# Nanobody variants at the surface of a bacterial mRNA interferase

The nanobody covered a surface of a bacterial mRNA interferase where β-strands met the C-terminal helix. The middle of this surface was largely hydrophobic, with short helices and charged side chains around its edge. All structures and binding outcomes described here were predicted computationally, not measured.

Target sequence: MTPHRFDIVLVNLDPVIGSEMAKKRPAVVVSASEMNAALDTVVVCPLTTKLHPGWRSRVQITSVGKRAEIAVDQIRAVSKRRIVRRLGKITAKSAAELQRAISEMYGEG

Starting nanobody sequence: QLQLVETGGGLVKPGGSLRLSCVVSGFSISRAIMAWVRQAPGKELEWVSTIFVGNGNAYYEDSVRGRFTISTDNAKNTLYLQMSSLKPEDTAVYYCARVKIFKFSSGGGLYPWGQGTQVTVSS

Residues are numbered sequentially along each chain, not by an antibody convention. Each step mutated the reference, meaning the best binder so far, and was compared with it.

## The strand surface beneath CDR2

In step 1, with F52M, predicted binding suffered greatly. Binder Phe52 had rested against target Val43, Ile75, Arg76 and Tyr106, whereas the variant could not be placed reliably. A flexible methionine probably filled this site less well than a flat ring.

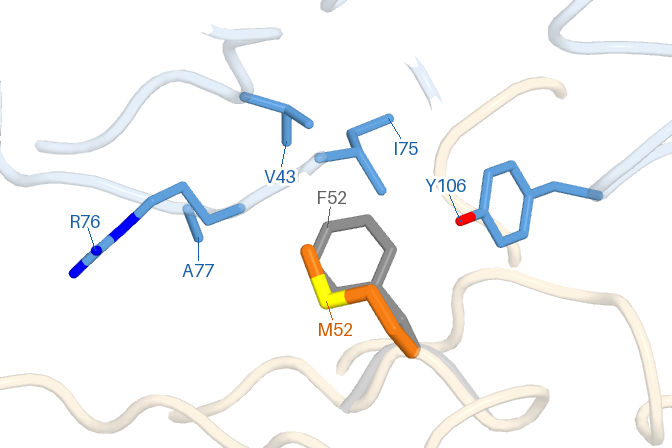
F52M is shown with the old side chain in gray, the new one in orange, and target Val43, Ile75, Arg76, Ala77 and Tyr106 in blue. The close-ups each come from a single predicted structure, whose polar contacts are dashed; some don't hold up in repeat predictions, and the text doesn't count them.

Step 2, Y59E with V99F, made the binder far inferior to the reference in modelled binding. Binder Tyr59 had hydrogen-bonded to the backbone of target Ile75 and lain against Arg76 and Ala77, while binder Val99 had met target Met35. No dependable complex emerged, and either the lost ring at 59 or the added bulk at 99 could have been responsible.

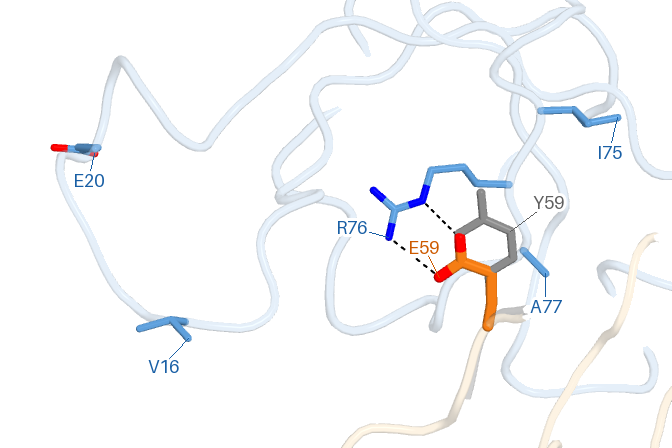
Y59E is shown near target Ile75, Arg76 and Ala77.

## The hydrophobic patch and its rim

Per the model, I101L in step 3 probably enhanced recognition of the target, and it was carried forward. Leucine kept this CDR3 position's backbone hydrogen bond to target Arg5 and its contacts with Ser31 and Val43, but gave up those with Val30, Ile102 and Glu108. Neighboring binder Phe102 shifted from target Glu108 to Phe6. Moving the side-chain branch away from the backbone may have eased the loop's fit.

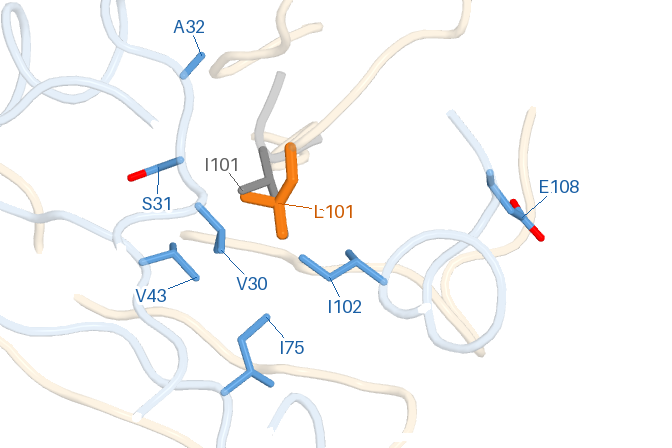
I101L is shown among target Val30, Ser31, Val43, Ile102 and Glu108.

In step 4, the G54I and K100V variant outperformed the reference in predicted binding and replaced it. Binder Gly54 had only grazed target Tyr106, whereas isoleucine supplied a hydrophobic side chain against it. Binder Lys100 had brushed target Glu108, and valine made no lasting contact. Elsewhere, binder Arg31 gained a hydrogen bond to the target Met105 backbone, and binder Trp47 met target Ser79. The packing at 54 offered a plausible explanation, although neither mutation was tested alone.

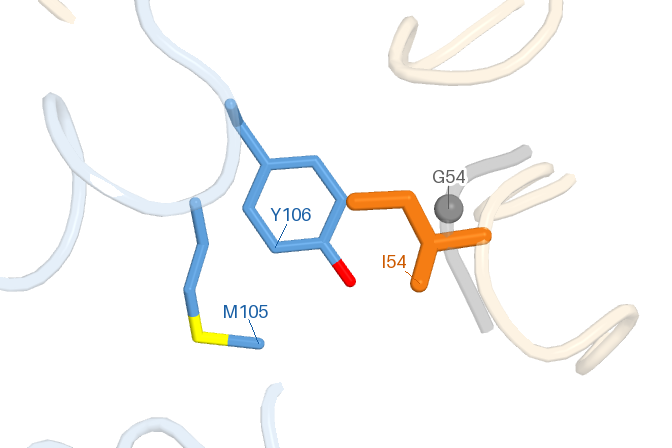
G54I is shown beside target Met105 and Tyr106.

## The C-terminal helix and adjoining strands

With R31T and R98V in step 5, computed binding deteriorated sharply. Binder Arg31, in CDR1, had hydrogen-bonded to the backbone of target Met105, and binder Arg98 had lightly touched target Tyr106 and Gly107. The variant had no trustworthy placement. Arginine suits the exposed carbonyls at a helix end, which threonine may have been too short to reach, but R98V could also have contributed.

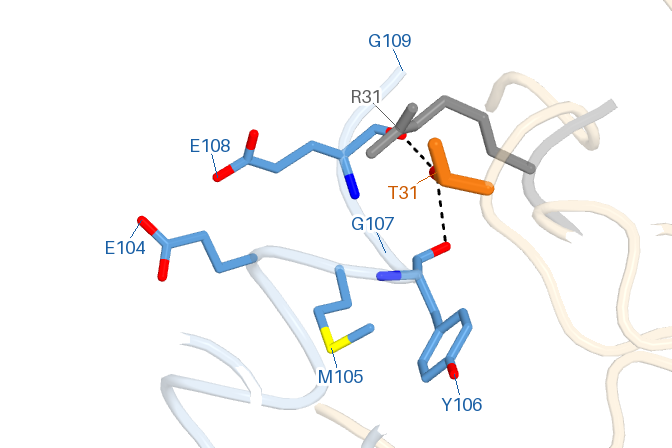
R31T is shown near target Glu104, Met105, Tyr106 and Gly107.

In terms of predicted binding, F52M with Y59M in step 6 left the binder far below the reference. The mutations removed both CDR2 rings lying against target Arg76 and its neighbors, and no convincing bound arrangement remained. F52M alone had already been damaging, so the separate effect of Y59M could not be judged.

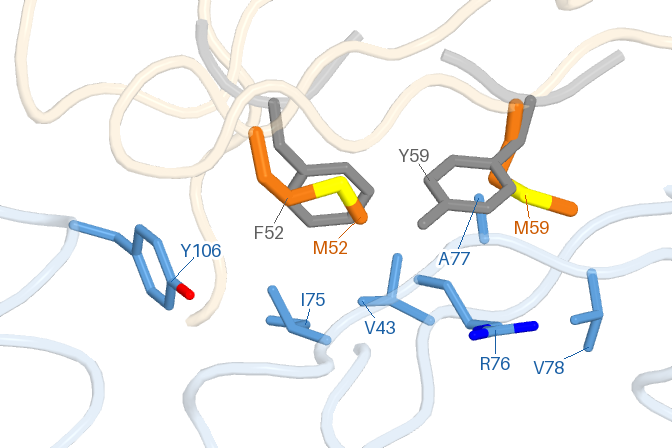
F52M and Y59M are shown with target Val43, Ile75, Arg76, Ala77 and Tyr106.

## The CDR3 loop

According to the model, S106G in step 7 probably left recognition intact, and the reference was retained. Binder Ser106 had skimmed target Glu34, and glycine made no persistent contact, suggesting that the serine hydroxyl had contributed little.

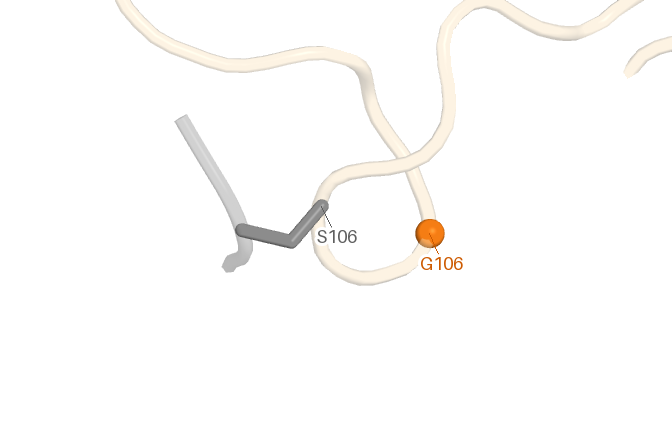
S106G is shown with the old binder superimposed on the new pose.

In step 8, the F102R variant's predicted binding paralleled that of the reference, which again stayed in place. Binder Phe102 had nestled against target Arg5, Phe6, Gln99 and Ile102, whereas arginine made only glancing contact with Arg5, Gln99 and Glu108. A new hydrogen bond between the backbones of binder Leu101 and target Ala32 may have offset the lost packing.

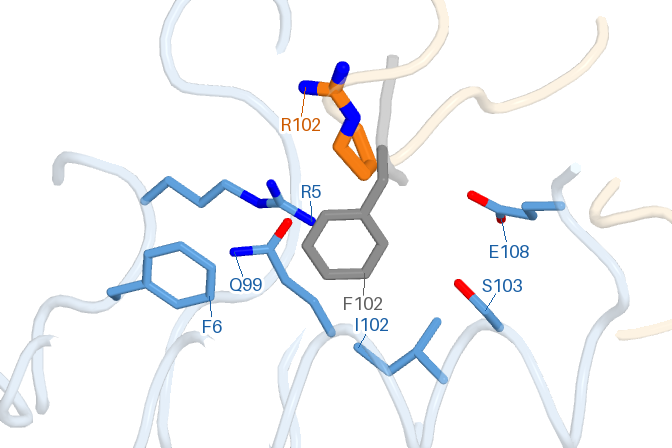
F102R is shown among target Arg5, Phe6, Gln99, Ile102 and Glu108.

When S106G was combined with Y111D in step 9, modelled binding improved, and both were kept. Neither new residue held a contact with the target. However, binder Gly108 gained a backbone-to-backbone hydrogen bond with target Met35, and binder Phe102 moved from target Arg5, Phe6 and Gln99 to Tyr106 and Gly107. Because S106G alone had been neutral, the gain pointed to Y111D, by itself or with the glycine, perhaps acting through loop shape.

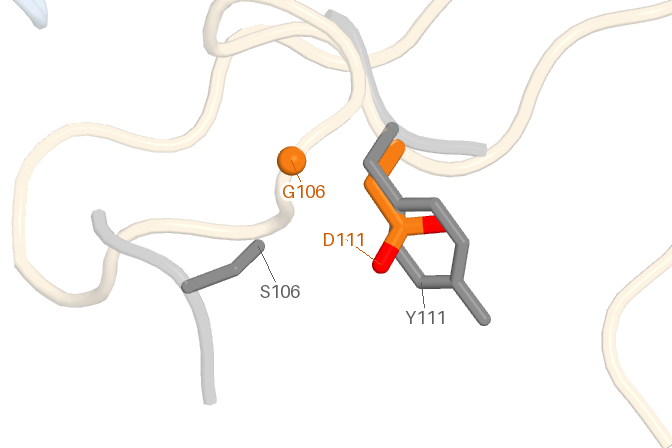
S106G and Y111D are shown with the old binder superimposed on the new pose.

Step 10, F104Y with G107R, made the binder superior in expected binding, and it became the reference. Binder Phe104 had lacked a stable contact, but tyrosine settled against target Glu34, where its more polar ring may have been better suited. Binder position 107 engaged the target neither before nor after. Binder Phe102 returned to target Arg5, Phe6 and Gln99, while binder Leu101 lost contact with target Ile102. The gain could not be assigned to either mutation alone.

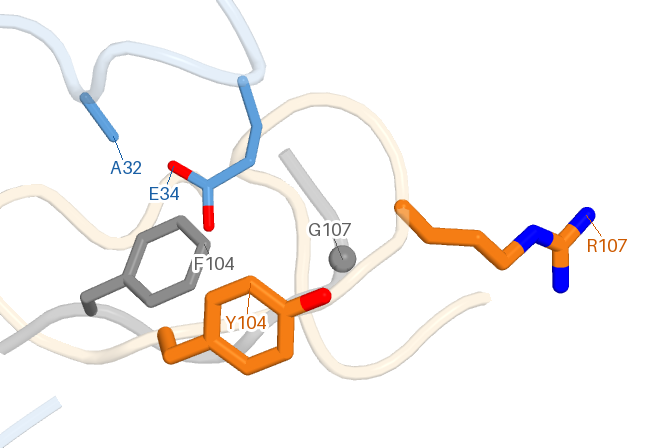
F104Y and G107R are shown with target Ala32 and Glu34.

## The surface around target Tyr106 and Val43

Per the model, R31Y with Y104N in step 11 probably impaired recognition. Binder Arg31 had hydrogen-bonded to the backbones of target Glu104 and Met105, whereas tyrosine merely brushed Tyr106. Binder Asn104 only skimmed target Ala32, Ser33 and Glu34. Binder Val99 also lost target Met35, and binder Phe102 lost target Arg5 and Phe6. Loosening at either mutated site could have explained the decline.

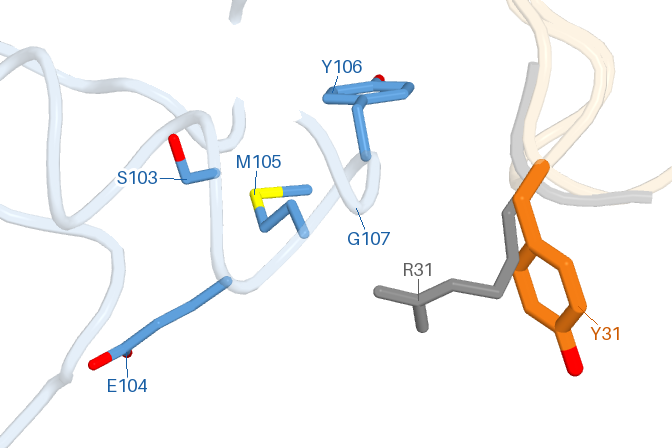
R31Y is shown beside target Glu104, Met105 and Tyr106.

In step 12, the F52Y and G109Y variant greatly underperformed the reference in computed binding. Binder Phe52 had sat among target Val43, Ile75, Arg76, Ala77 and Tyr106, and binder Gly109 had grazed target Ala32, Glu34 and Met35. The variant could not be positioned with confidence. A hydroxyl in the hydrophobic site and crowding at 109 were both possible causes.

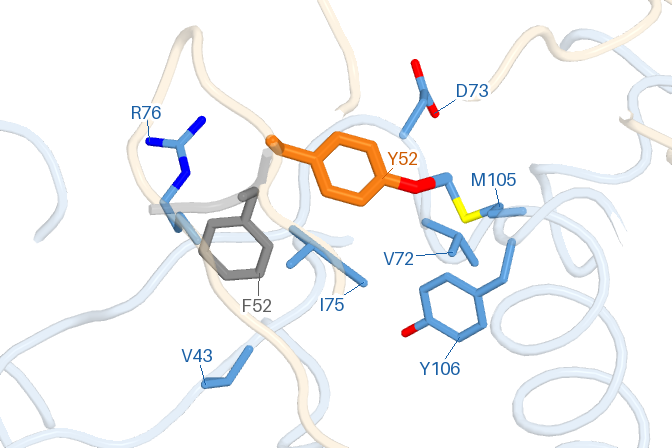
F52Y is shown among target Val43, Asp73, Ile75, Arg76 and Tyr106.

With the reversion L101I in step 13, predicted binding suffered, in agreement with step 3. Isoleucine kept leucine's contacts and added target Ile102, and binder Trp47 gained target Ala77, but binder Phe102 lost target Arg5, Phe6 and Gln99. Similar losses had carried no penalty in steps 8 and 9, so the contacts did not fully explain the preference for leucine.

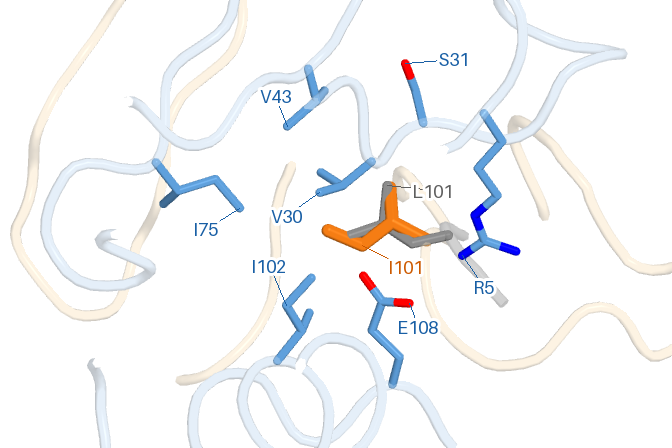
L101I is shown among target Arg5, Val30, Ser31, Val43 and Ile102.

Step 14, R31H with I33T, made the binder far inferior to the reference in modelled binding. Histidine exchanged the hydrogen bonds to target Glu104 and Met105 for faint contacts with Tyr106 and Gly107. Threonine, smaller and more polar than binder Ile33, lost its hold on target Tyr106. Target Ala77 met binder Trp47 instead of Phe52, and binder Phe102 left target Arg5 and Phe6. Together, the mutations appeared to loosen CDR1 from the helix end.

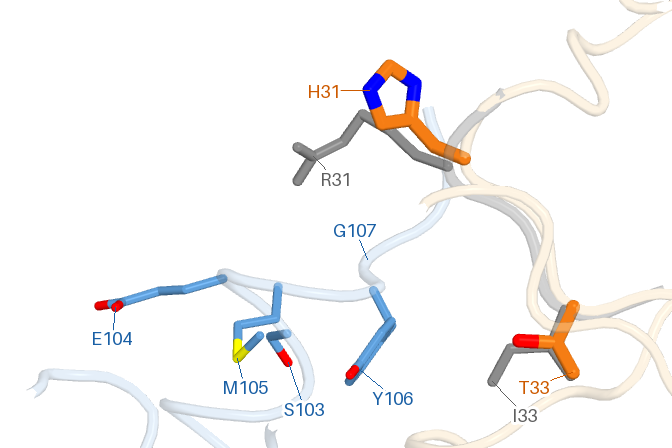
R31H and I33T are shown near target Glu104, Met105, Tyr106 and Gly107.

The model indicated that F52D with G108H in step 15 probably impaired recognition severely. Aspartate substituted a short, charged side chain for the ring in the hydrophobic center. Histidine added bulk where binder Gly108 had lightly touched target Glu34, Met35, Ala38 and Leu39. No reliable complex was obtained, and either change might have been disruptive.

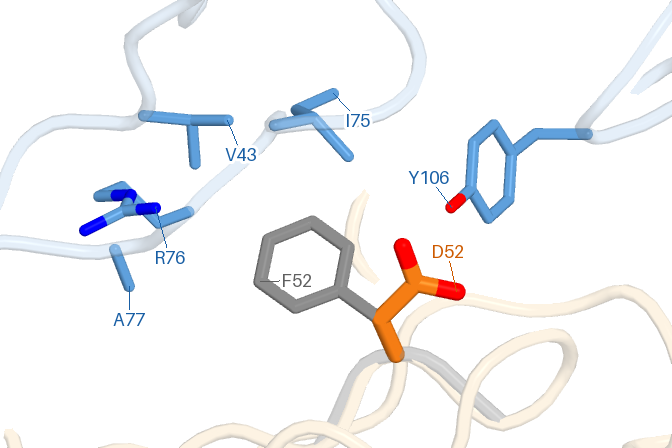
F52D is shown with the variant superimposed on the earlier design's pose, near target Val43, Ile75, Arg76, Ala77 and Tyr106.

In step 16, the F52Y and K103A variant's predicted binding fell far short of the reference. Binder Lys103 had made only marginal contact with target Gly109, yet the variant had no credible placement. The parallel with step 12 cast suspicion on the added hydroxyl at 52, although F52Y was never tested alone.

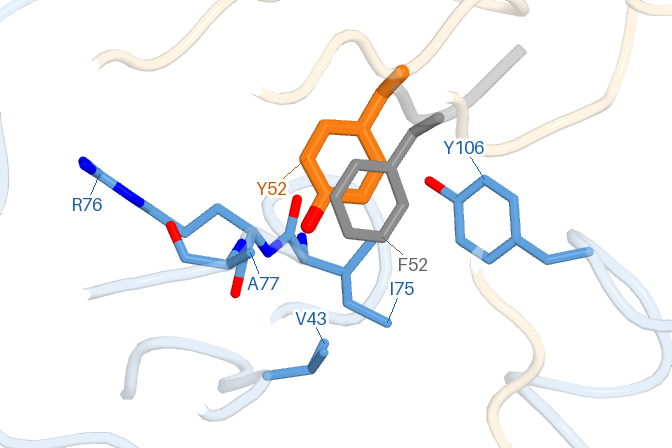
F52Y is shown among target Val43, Ile75, Arg76, Ala77 and Tyr106.

## The interface as a whole

The best design was that of step 10, carrying G54I, K100V, I101L, F104Y, S106G, G107R and Y111D. Its predicted binding was far better than that of the start, and its interface was modelled with confidence.

Final nanobody sequence: QLQLVETGGGLVKPGGSLRLSCVVSGFSISRAIMAWVRQAPGKELEWVSTIFVINGNAYYEDSVRGRFTISTDNAKNTLYLQMSSLKPEDTAVYYCARVVLFKYSGRGGLDPWGQGTQVTVSS

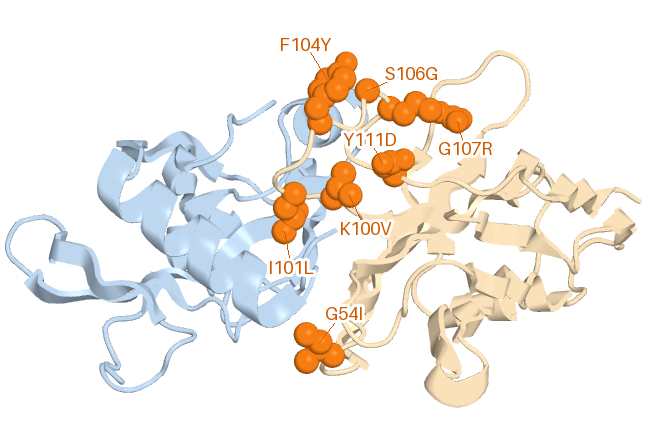
The final complex is shown with the target in pale blue, the binder in pale orange, and side chains differing from the start as orange spheres.

The predictions favored phenylalanine at binder position 52, against target Val43, Ile75 and Tyr106, and leucine over isoleucine at 101, beside target Val30, Ser31 and Val43. Paired mutations gave less direct support for arginine at 31 to reach the helix-end backbone, isoleucines at 33 and 54 against target Tyr106, and tyrosines at 59 and 104 against target Arg76 and Glu34, respectively. Framework contacts, including binder Trp47 on target Thr41 and salt bridges from binder Asp62 to target Arg81 and Arg82, went untested.

Within CDR3, arginine at 102 and glycine at 106 were tolerated, and aspartate at 111 was favored alongside that glycine despite making no lasting contact. The changes to avoid, according to the predictions, were those that removed Arg31, restored isoleucine at 101 or, above all, replaced Phe52 with a flexible, hydroxyl-bearing or charged side chain.